# Shaping a nanobody against a nucleotidyl transferase domain

The target is a polymerase nucleotidyl transferase domain-containing protein from the Patescibacteria group.

Target sequence: MGKIRTIKIIKKYAEKLKKEKFPFSSVYFFGSRVKGTNHKDSDIDVAVISSKFKNHFGKNSLKLWELRRDIDYRIEPHGFTEKDFANNADPFAYEIRKTGIKVA

Starting nanobody, numbered sequentially along the chain: QVQLQESGGGLVQAGGSLRLSCAASGSISSIRVAGWYRQAPGKQRELVAVIGRVFTNYADSVKGRFTISRDNAKNTVYLQMDSLRPEDTAVYYCNAELRGDPDKEYWGQGTQVTVSS

Computed backbone of the complex, before any changes:
């Protein structure tokens, strides 16, 4: 599965978030599928940047996991606040910003 | 045919611990994503914990008390439940997706956890 098909899947996921009233400022695609080191069963790594993660992180993170089920079970969502995603001292957030693709 | 079998439920006093297991059989495919749900009488089933390739996430009500883990060699997922409270009383169900069939989810039949005060 190429990057174009994967991005279409992630766009559907972003539309599901909007439909379910889960606000976000951005959605990033990252990981092996961006780098081209994936196989067909590889996870689809997605970062969701949202102010909802300022409070009730656990509930909101589990909501991201629930909402992927009718889109694509390979989606592995990762929640961030805007502040945490912008934090250069976080090597995970830094890698996503530098190597990922903003999809929404 | 794939089957998920939960075990480890039972009756425990508040403050105690239980370890739930969920073993996948009938397939050589490894677990991609697994989760534990619970359903208390008269309530909707709720997602308690989920484990993927890299990350774990928990409901706020169990964070710090419950730990989800996996043993890929045994194709098994665990839920370690510590500092149990009466409100944790529920039937616990495991749910999993396998790498060979990413569009299909499997459910166990559930195991009862009862926490007495």
């Amino acid at each position: 599965m190429g990057k174009i098909r994967t991005i279409k899947i992630i766009k559907k996921y972003a539309e599901k978030l909007k439909k379910e009233k889960f606000p976000f400022s951005s959605v990033y695609f990252f990981g092996s599928r961006v780098k081209g080191t994936n196989h067909k069963d590889s996870d689809i790594d997605v970062a969701v940047i949202s102010s909802k993660f300022k409070n009730h992180f656990g509930k909101n993170s589990l909501k991201l996991w629930e909402l992927r089920r009718d889109i694509d079970y390979r989606i592995e969502p990762h929640g961030f606040t805007e502040k945490d995603f912008a934090n250069n001292a976080d090597p995970f957030a830094y890698e996503i910003r530098k190597t990922g693709i903003k999809v929404a | 045919q794939v089957q998920l079998q939960e075990s480890g439920g039972g009756l425990v006093q508040a403050g105690g611990s239980l370890r739930l297991s969920c073993a996948a059989s009938g397939s050589i495919s490894s677990i991609r994503v697994a989760g534990w749900y619970r359903q208390a009488p008269g309530k909707q089933r709720e997602l308690v914990a989920v484990i993927g390739r890299v990350f774990t996430n928990y409901a706020d009500s169990v964070k710090g008390r419950f730990t989800i883990s996996r043993d890929n060699a045994k194709n098994t997922v665990y839920l370690q439940m510590d500092s149990l409270r009466p409100e944790d009383t529920a039937v616990y169900y495991c749910n999993a997706e396998l790498r060979g069939d990413p569009d299909k989810e499997y459910w166990g039949q559930g195991t009862q956890v009862t926490v007495s005060s």

All structures and binding outcomes here are computed predictions, and none has been measured.

## 1. R99A in CDR3

Does R99A improve, impair or maintain binding? It is predicted to impair it. The substitution trades a long, positive side chain for a methyl group, but neither version docks convincingly, so contacts cannot explain the loss.

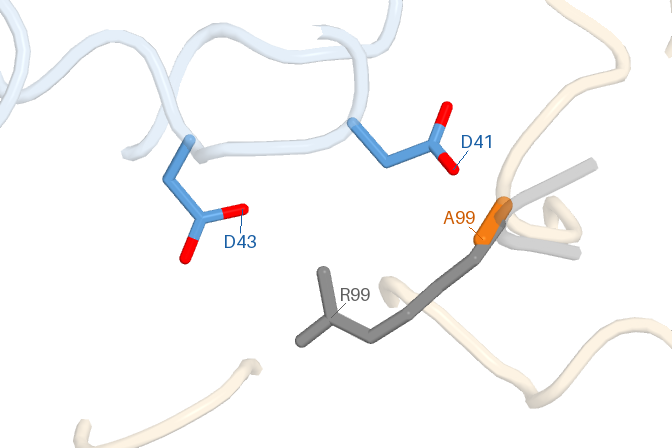
R99A near target D41 and D43, with the old side chain gray, the new one orange and target residues blue. Each close-up shows one of several predicted models, with close polar atoms joined by dashes; the text follows the consensus of the predictions, so the two can differ.

## 2. R53I in CDR2

Is R53I worth synthesizing for tighter binding? No, it is predicted to bind worse. A branched hydrocarbon replaces a charge, though the placement remains too uncertain to tell what is lost.

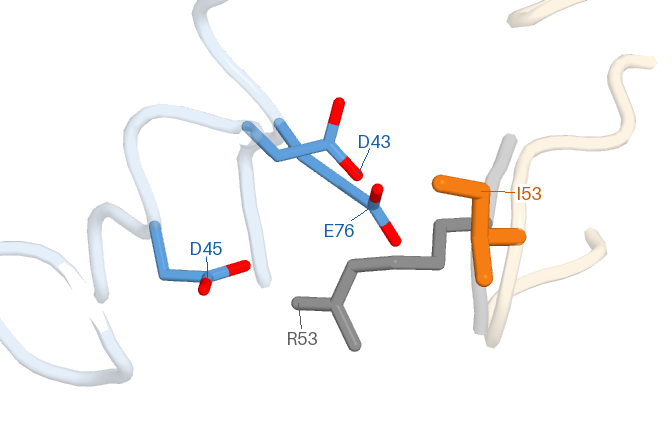
R53I near target D43, D45 and E76.

## 3. G52Y in CDR2

Is G52Y a neutral change? No, it is modelled as detrimental. Tyrosine adds bulk and restricts a flexible backbone, but no dependable pose shows whether either matters. The starting sequence remains the working design.

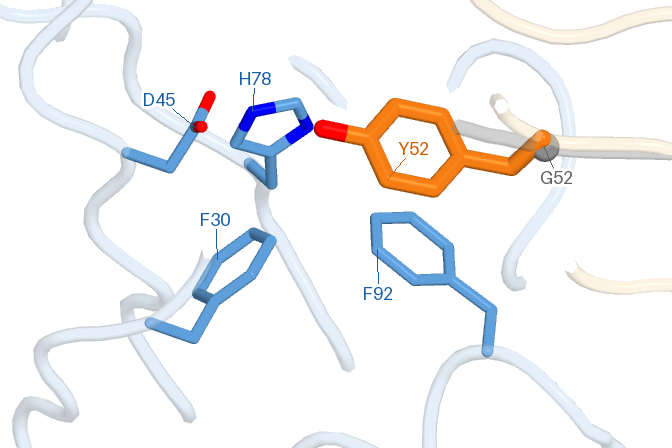
G52Y, with the old binder laid onto the new pose, near target F30, D45, H78 and F92.

## 4. F55A in CDR2

What does F55A do to binding? The prediction is a large improvement, and a credible pose emerges. The binder's A55 rests against target W65 and E76, and its backbone hydrogen-bonds to E76. Phenylalanine may have been too bulky to let the loop come this close. F55A enters the working design.

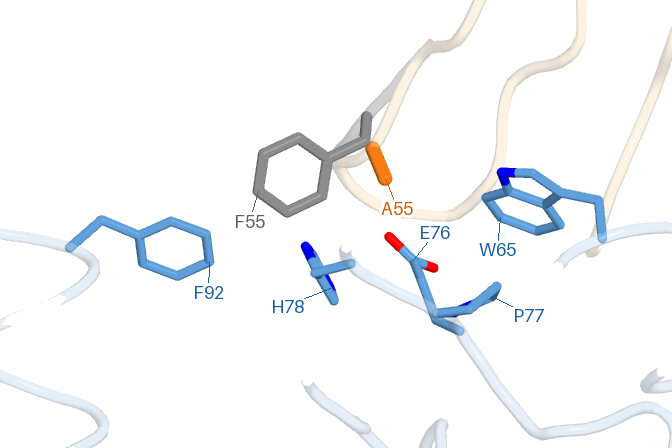
F55A beside target W65, E76, P77, H78 and F92.

## 5. R32S in CDR1

Would R32S be worth making? No, its predicted binding is weaker. The binder's R32 forms a salt bridge with target D43, hydrogen-bonds to the backbone of D41 and lies against Y73 and R74. Serine, short and uncharged, holds no lasting contact. A new hydrogen bond from binder N95 to target R69 apparently cannot compensate.

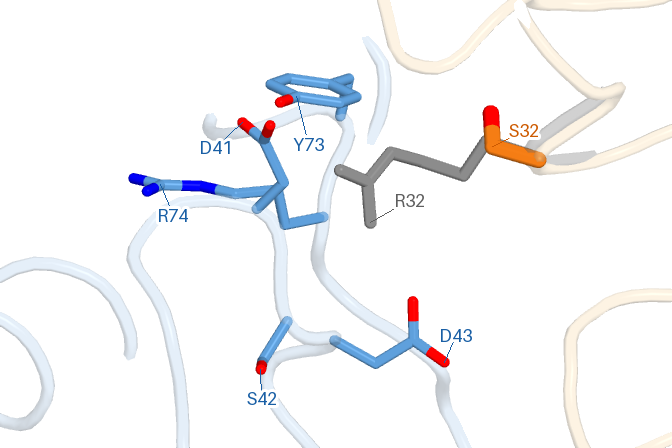
R32S beside target D41, S42, D43, Y73 and R74.

## 6. V54Q in CDR2

Is V54Q neutral for binding? Yes, the prediction is about the same. Valine and glutamine both hydrogen-bond to target E76 through the binder's backbone, a contact that needs neither side chain. The working design keeps valine.

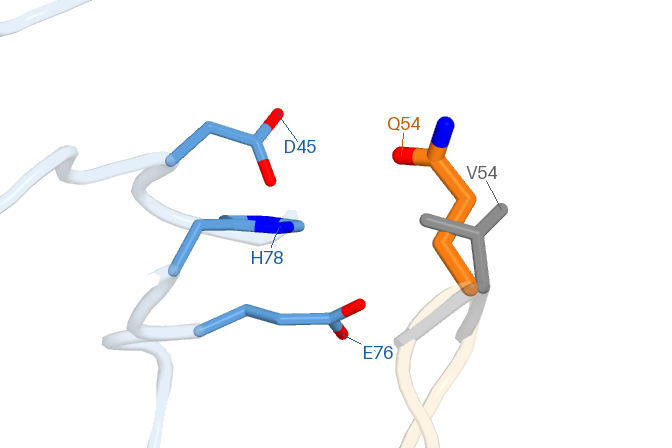
V54Q near target D45, E76 and H78.

## 7. Y58E in CDR2

Does Y58E help, hurt or leave binding alone? Predicted binding holds roughly steady. The binder's tyrosine only grazes target G58 and L62, as does glutamate, so even swapping a ring for a charge seems to matter little here. Tyrosine stays.

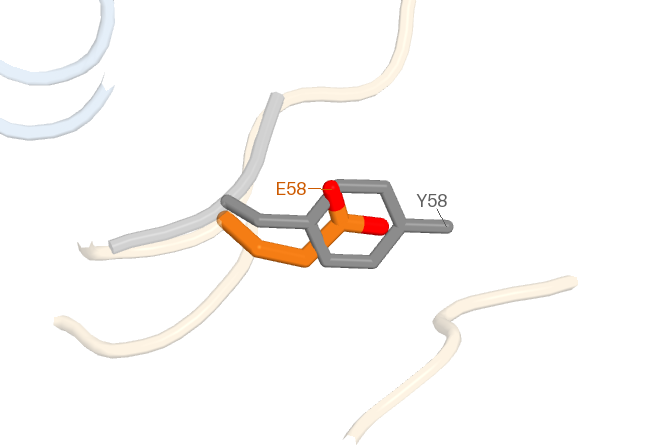
Y58E, with no target residue close enough to be drawn.

## 8. N57L in CDR2

Should we synthesize N57L for tighter binding? No, it is predicted to bind far worse. The binder's N57 nestles against target S61 and W65 and hydrogen-bonds to W65. Leucine keeps the packing but cannot make that bond.

Elsewhere, binder L47 gains contact with target E66, but binder A55 stops packing against W65 and E76, and binder R99 loses its salt bridge to target D43. The asparagine may help seat the whole loop.

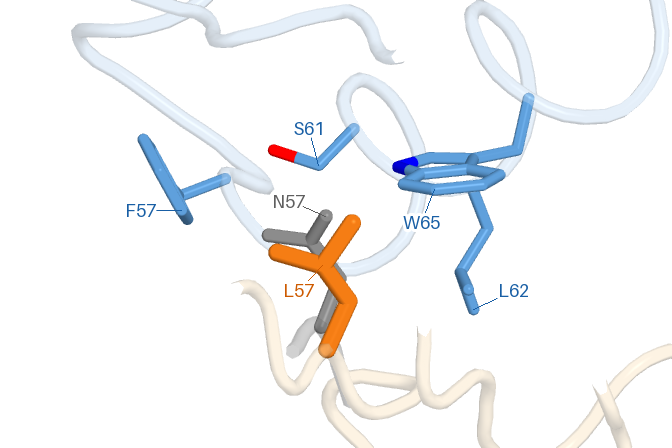
N57L beside target F57, S61, L62 and W65.

## 9. R53Q in CDR2

Is R53Q a neutral substitution? Yes, computed binding hardly changes. Glutamine gives up arginine's salt bridges to target D43 and D45, while retaining the packing against D43 and the backbone hydrogen bond to E76.

Binder N95 gains a hydrogen bond to target R69, while the A55 contact with target W65 and the R99 bridge to target D43 disappear. The charge at 53 seems dispensable in this pose, though the working design retains it.

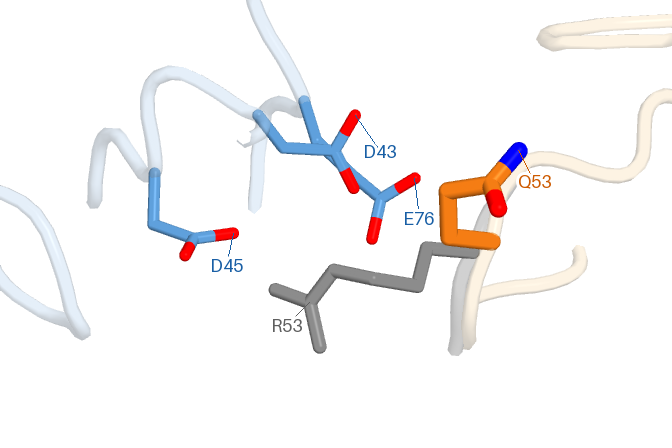
R53Q beside target D43, D45 and E76.

## 10. N57M in CDR2

Will N57M strengthen, weaken or preserve binding? It is expected to weaken it. Methionine reaches target F53 and L64 and still touches W65, but loses asparagine's contact with S61 and hydrogen bond to W65. As with leucine, hydrophobic contact seems a poor exchange for that polar bond.

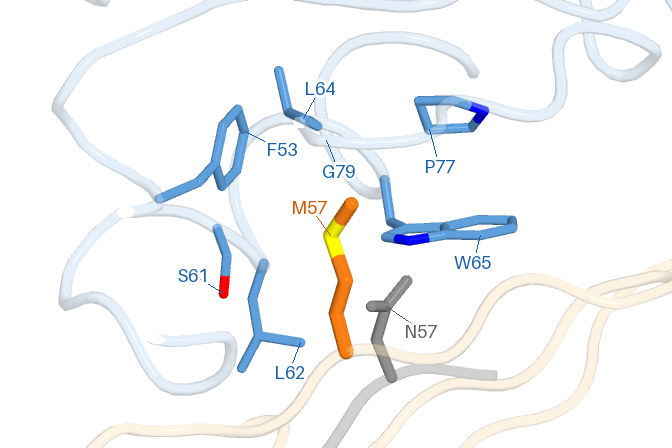
N57M among target F53, S61, L62, L64, W65, P77 and G79.

## 11. R32I in CDR1

Does R32I merit synthesis as a tighter binder? No, the model has it binding far worse. Isoleucine keeps only the contact with target Y73, abandoning D41, D43 and R74. Binder A55 also loses its packing against target E76, and binder R99 its hydrogen bond to the target's D41 backbone. A hydrocarbon seems ill suited to this acidic loop.

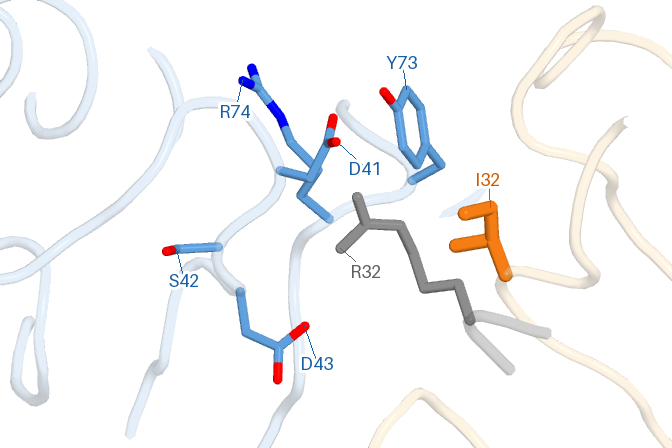
R32I beside target D41, S42, D43, Y73 and R74.

## 12. R99Y in CDR3

Can R99Y be called neutral? Yes, predicted binding is much the same. Arginine hydrogen-bonds to the backbone of target D41 and pairs with D43, whereas tyrosine merely brushes them. The contacts do not explain why this costs so little, though binder R32 may be enough to hold that loop. R99 stays.

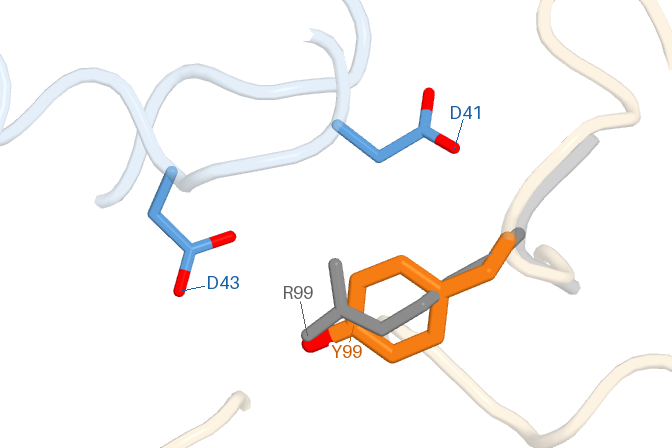
R99Y near target D41 and D43.

## 13. V54R in CDR2

Does V54R raise, lower or maintain affinity? It is predicted to raise it. Arginine preserves valine's backbone hydrogen bond to target E76 and adds packing against H78 and F92, although binder R53 stops packing against target D43. Its long chain and flat tip can lie against rings that valine and glutamine did not engage, which may explain the gain. V54R joins F55A in the working design.

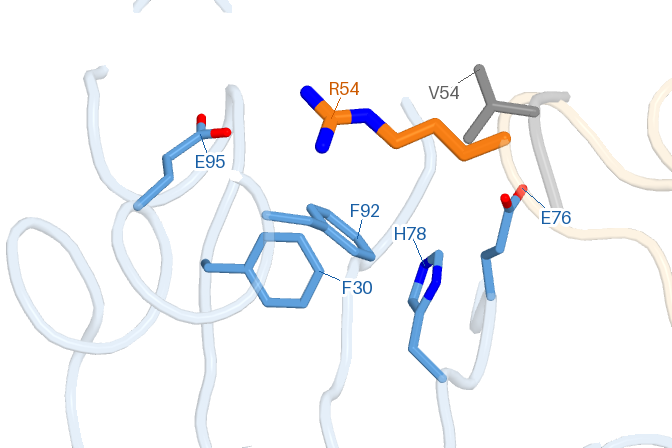
V54R among target F30, E76, H78, F92 and E95.

## 14. E97V in CDR3

Is E97V worth making for tighter binding? Yes, it is predicted to bind better. Glutamate's salt bridges to target R68 and R69 give way to valine's packing against Y73.

The neighbours adjust too. Binder E105 gains a hydrogen bond to target Y73, binder P102 moves from Y73 to R74, and binder R32 leaves Y73. Binder L47 now meets target E66. Charged groups pay a price for shedding water, so a compact hydrophobic contact may be worth more here than the ion pairs. The working design takes on E97V.

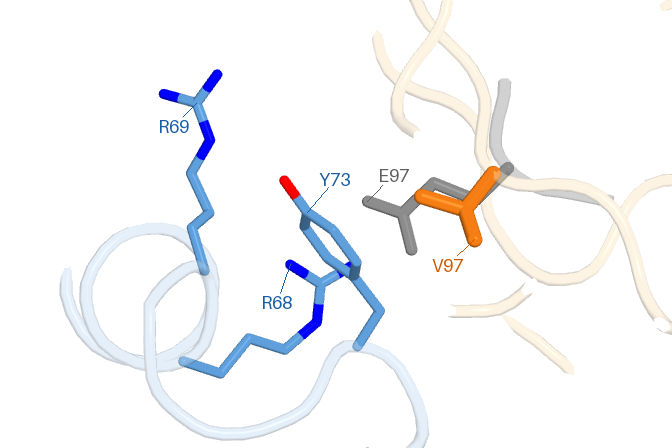
E97V beside target R68, R69 and Y73.

## 15. G52R in CDR2

Is G52R neutral as far as binding goes? No, it is predicted to be strongly detrimental. Glycine scarcely touches target W65 and E76. Arginine presses against both, forms a salt bridge with E76 and hydrogen-bonds to the backbone of P77. Binder Y37 and E105 also gain contacts with target R69, and binder N57 with target L62.

Yet binder R53, R54 and A55 all lose their backbone hydrogen bonds to target E76. A bulky residue at 52 probably displaces the loop, a reading that also fits G52Y.

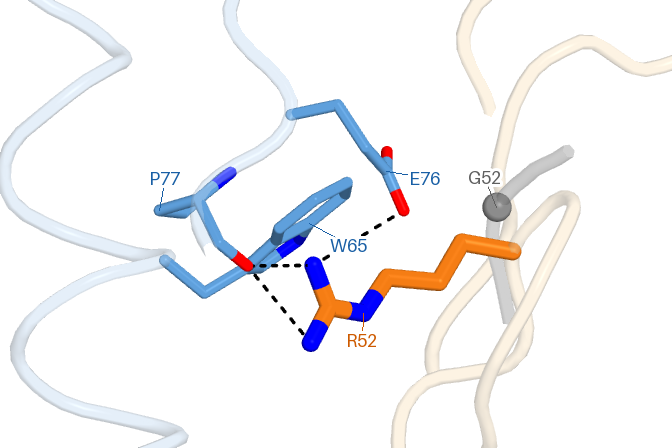
G52R beside target W65, E76 and P77.

## 16. R32Q in CDR1

Does R32Q improve, impair or maintain binding? The prediction is impaired binding. In the working design, R32 forms salt bridges with target D41 and D43 and lies against D41 and R74. Glutamine keeps the hydrogen bond to the D41 backbone and makes one to D43, but loses the ion pairs and packing. Binder R99 also loses its bridge to D43. Taken with serine and isoleucine, this suggests that both charge and reach matter.

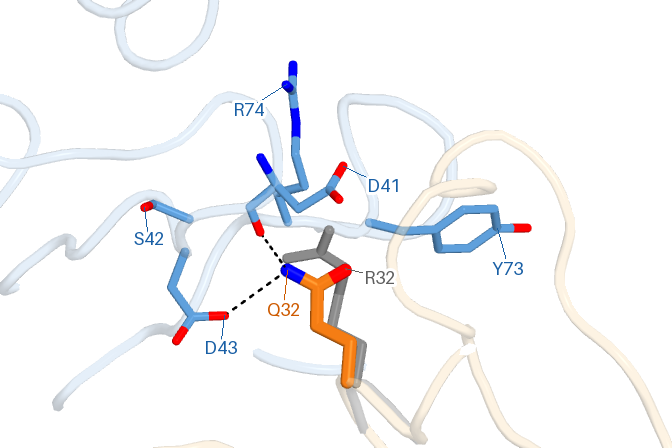
R32Q beside target D41, S42, D43, Y73 and R74.

## What the target wants from a binder

The best design carries V54R+F55A+E97V, has a confidently modelled interface and is predicted to bind far better than the starting nanobody.

Final sequence: QVQLQESGGGLVQAGGSLRLSCAASGSISSIRVAGWYRQAPGKQRELVAVIGRRATNYADSVKGRFTISRDNAKNTVYLQMDSLRPEDTAVYYCNAVLRGDPDKEYWGQGTQVTVSS

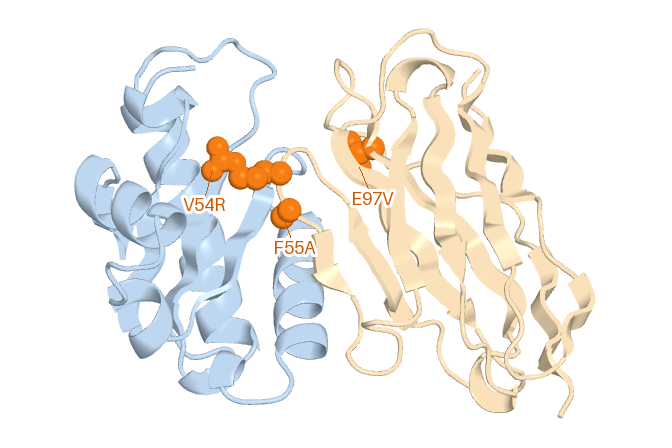
The final complex, with the target pale blue, the binder pale orange and side chains that differ from the start as orange spheres.

The predictions favor a CDR2 whose backbone at 53 to 55 hydrogen-bonds to target E76. That appears to call for glycine at binder position 52 and a small side chain at 55. Arginine suits 54, where it reaches target H78 and F92, and asparagine suits 57, where it bonds to target W65.

They also favor arginine at binder position 32, facing target D41 and D43, and a compact hydrophobic residue at 97 against target Y73. Binder V33, L47 and V50 add packing along the target's L62 to E66 stretch, and binder D60 bonds to the backbone of target G58 and K59, though these positions were never varied.

Binder positions 53, 58 and 99 each tolerate a substitution, although R53I and R99A fared worse in the starting sequence. The changes to avoid are bulk at 52 or 55, hydrophobic replacements at 57 and loss of the arginine at 32. In these models, an added salt bridge is a poor bargain when it costs CDR2 its backbone hold on target E76.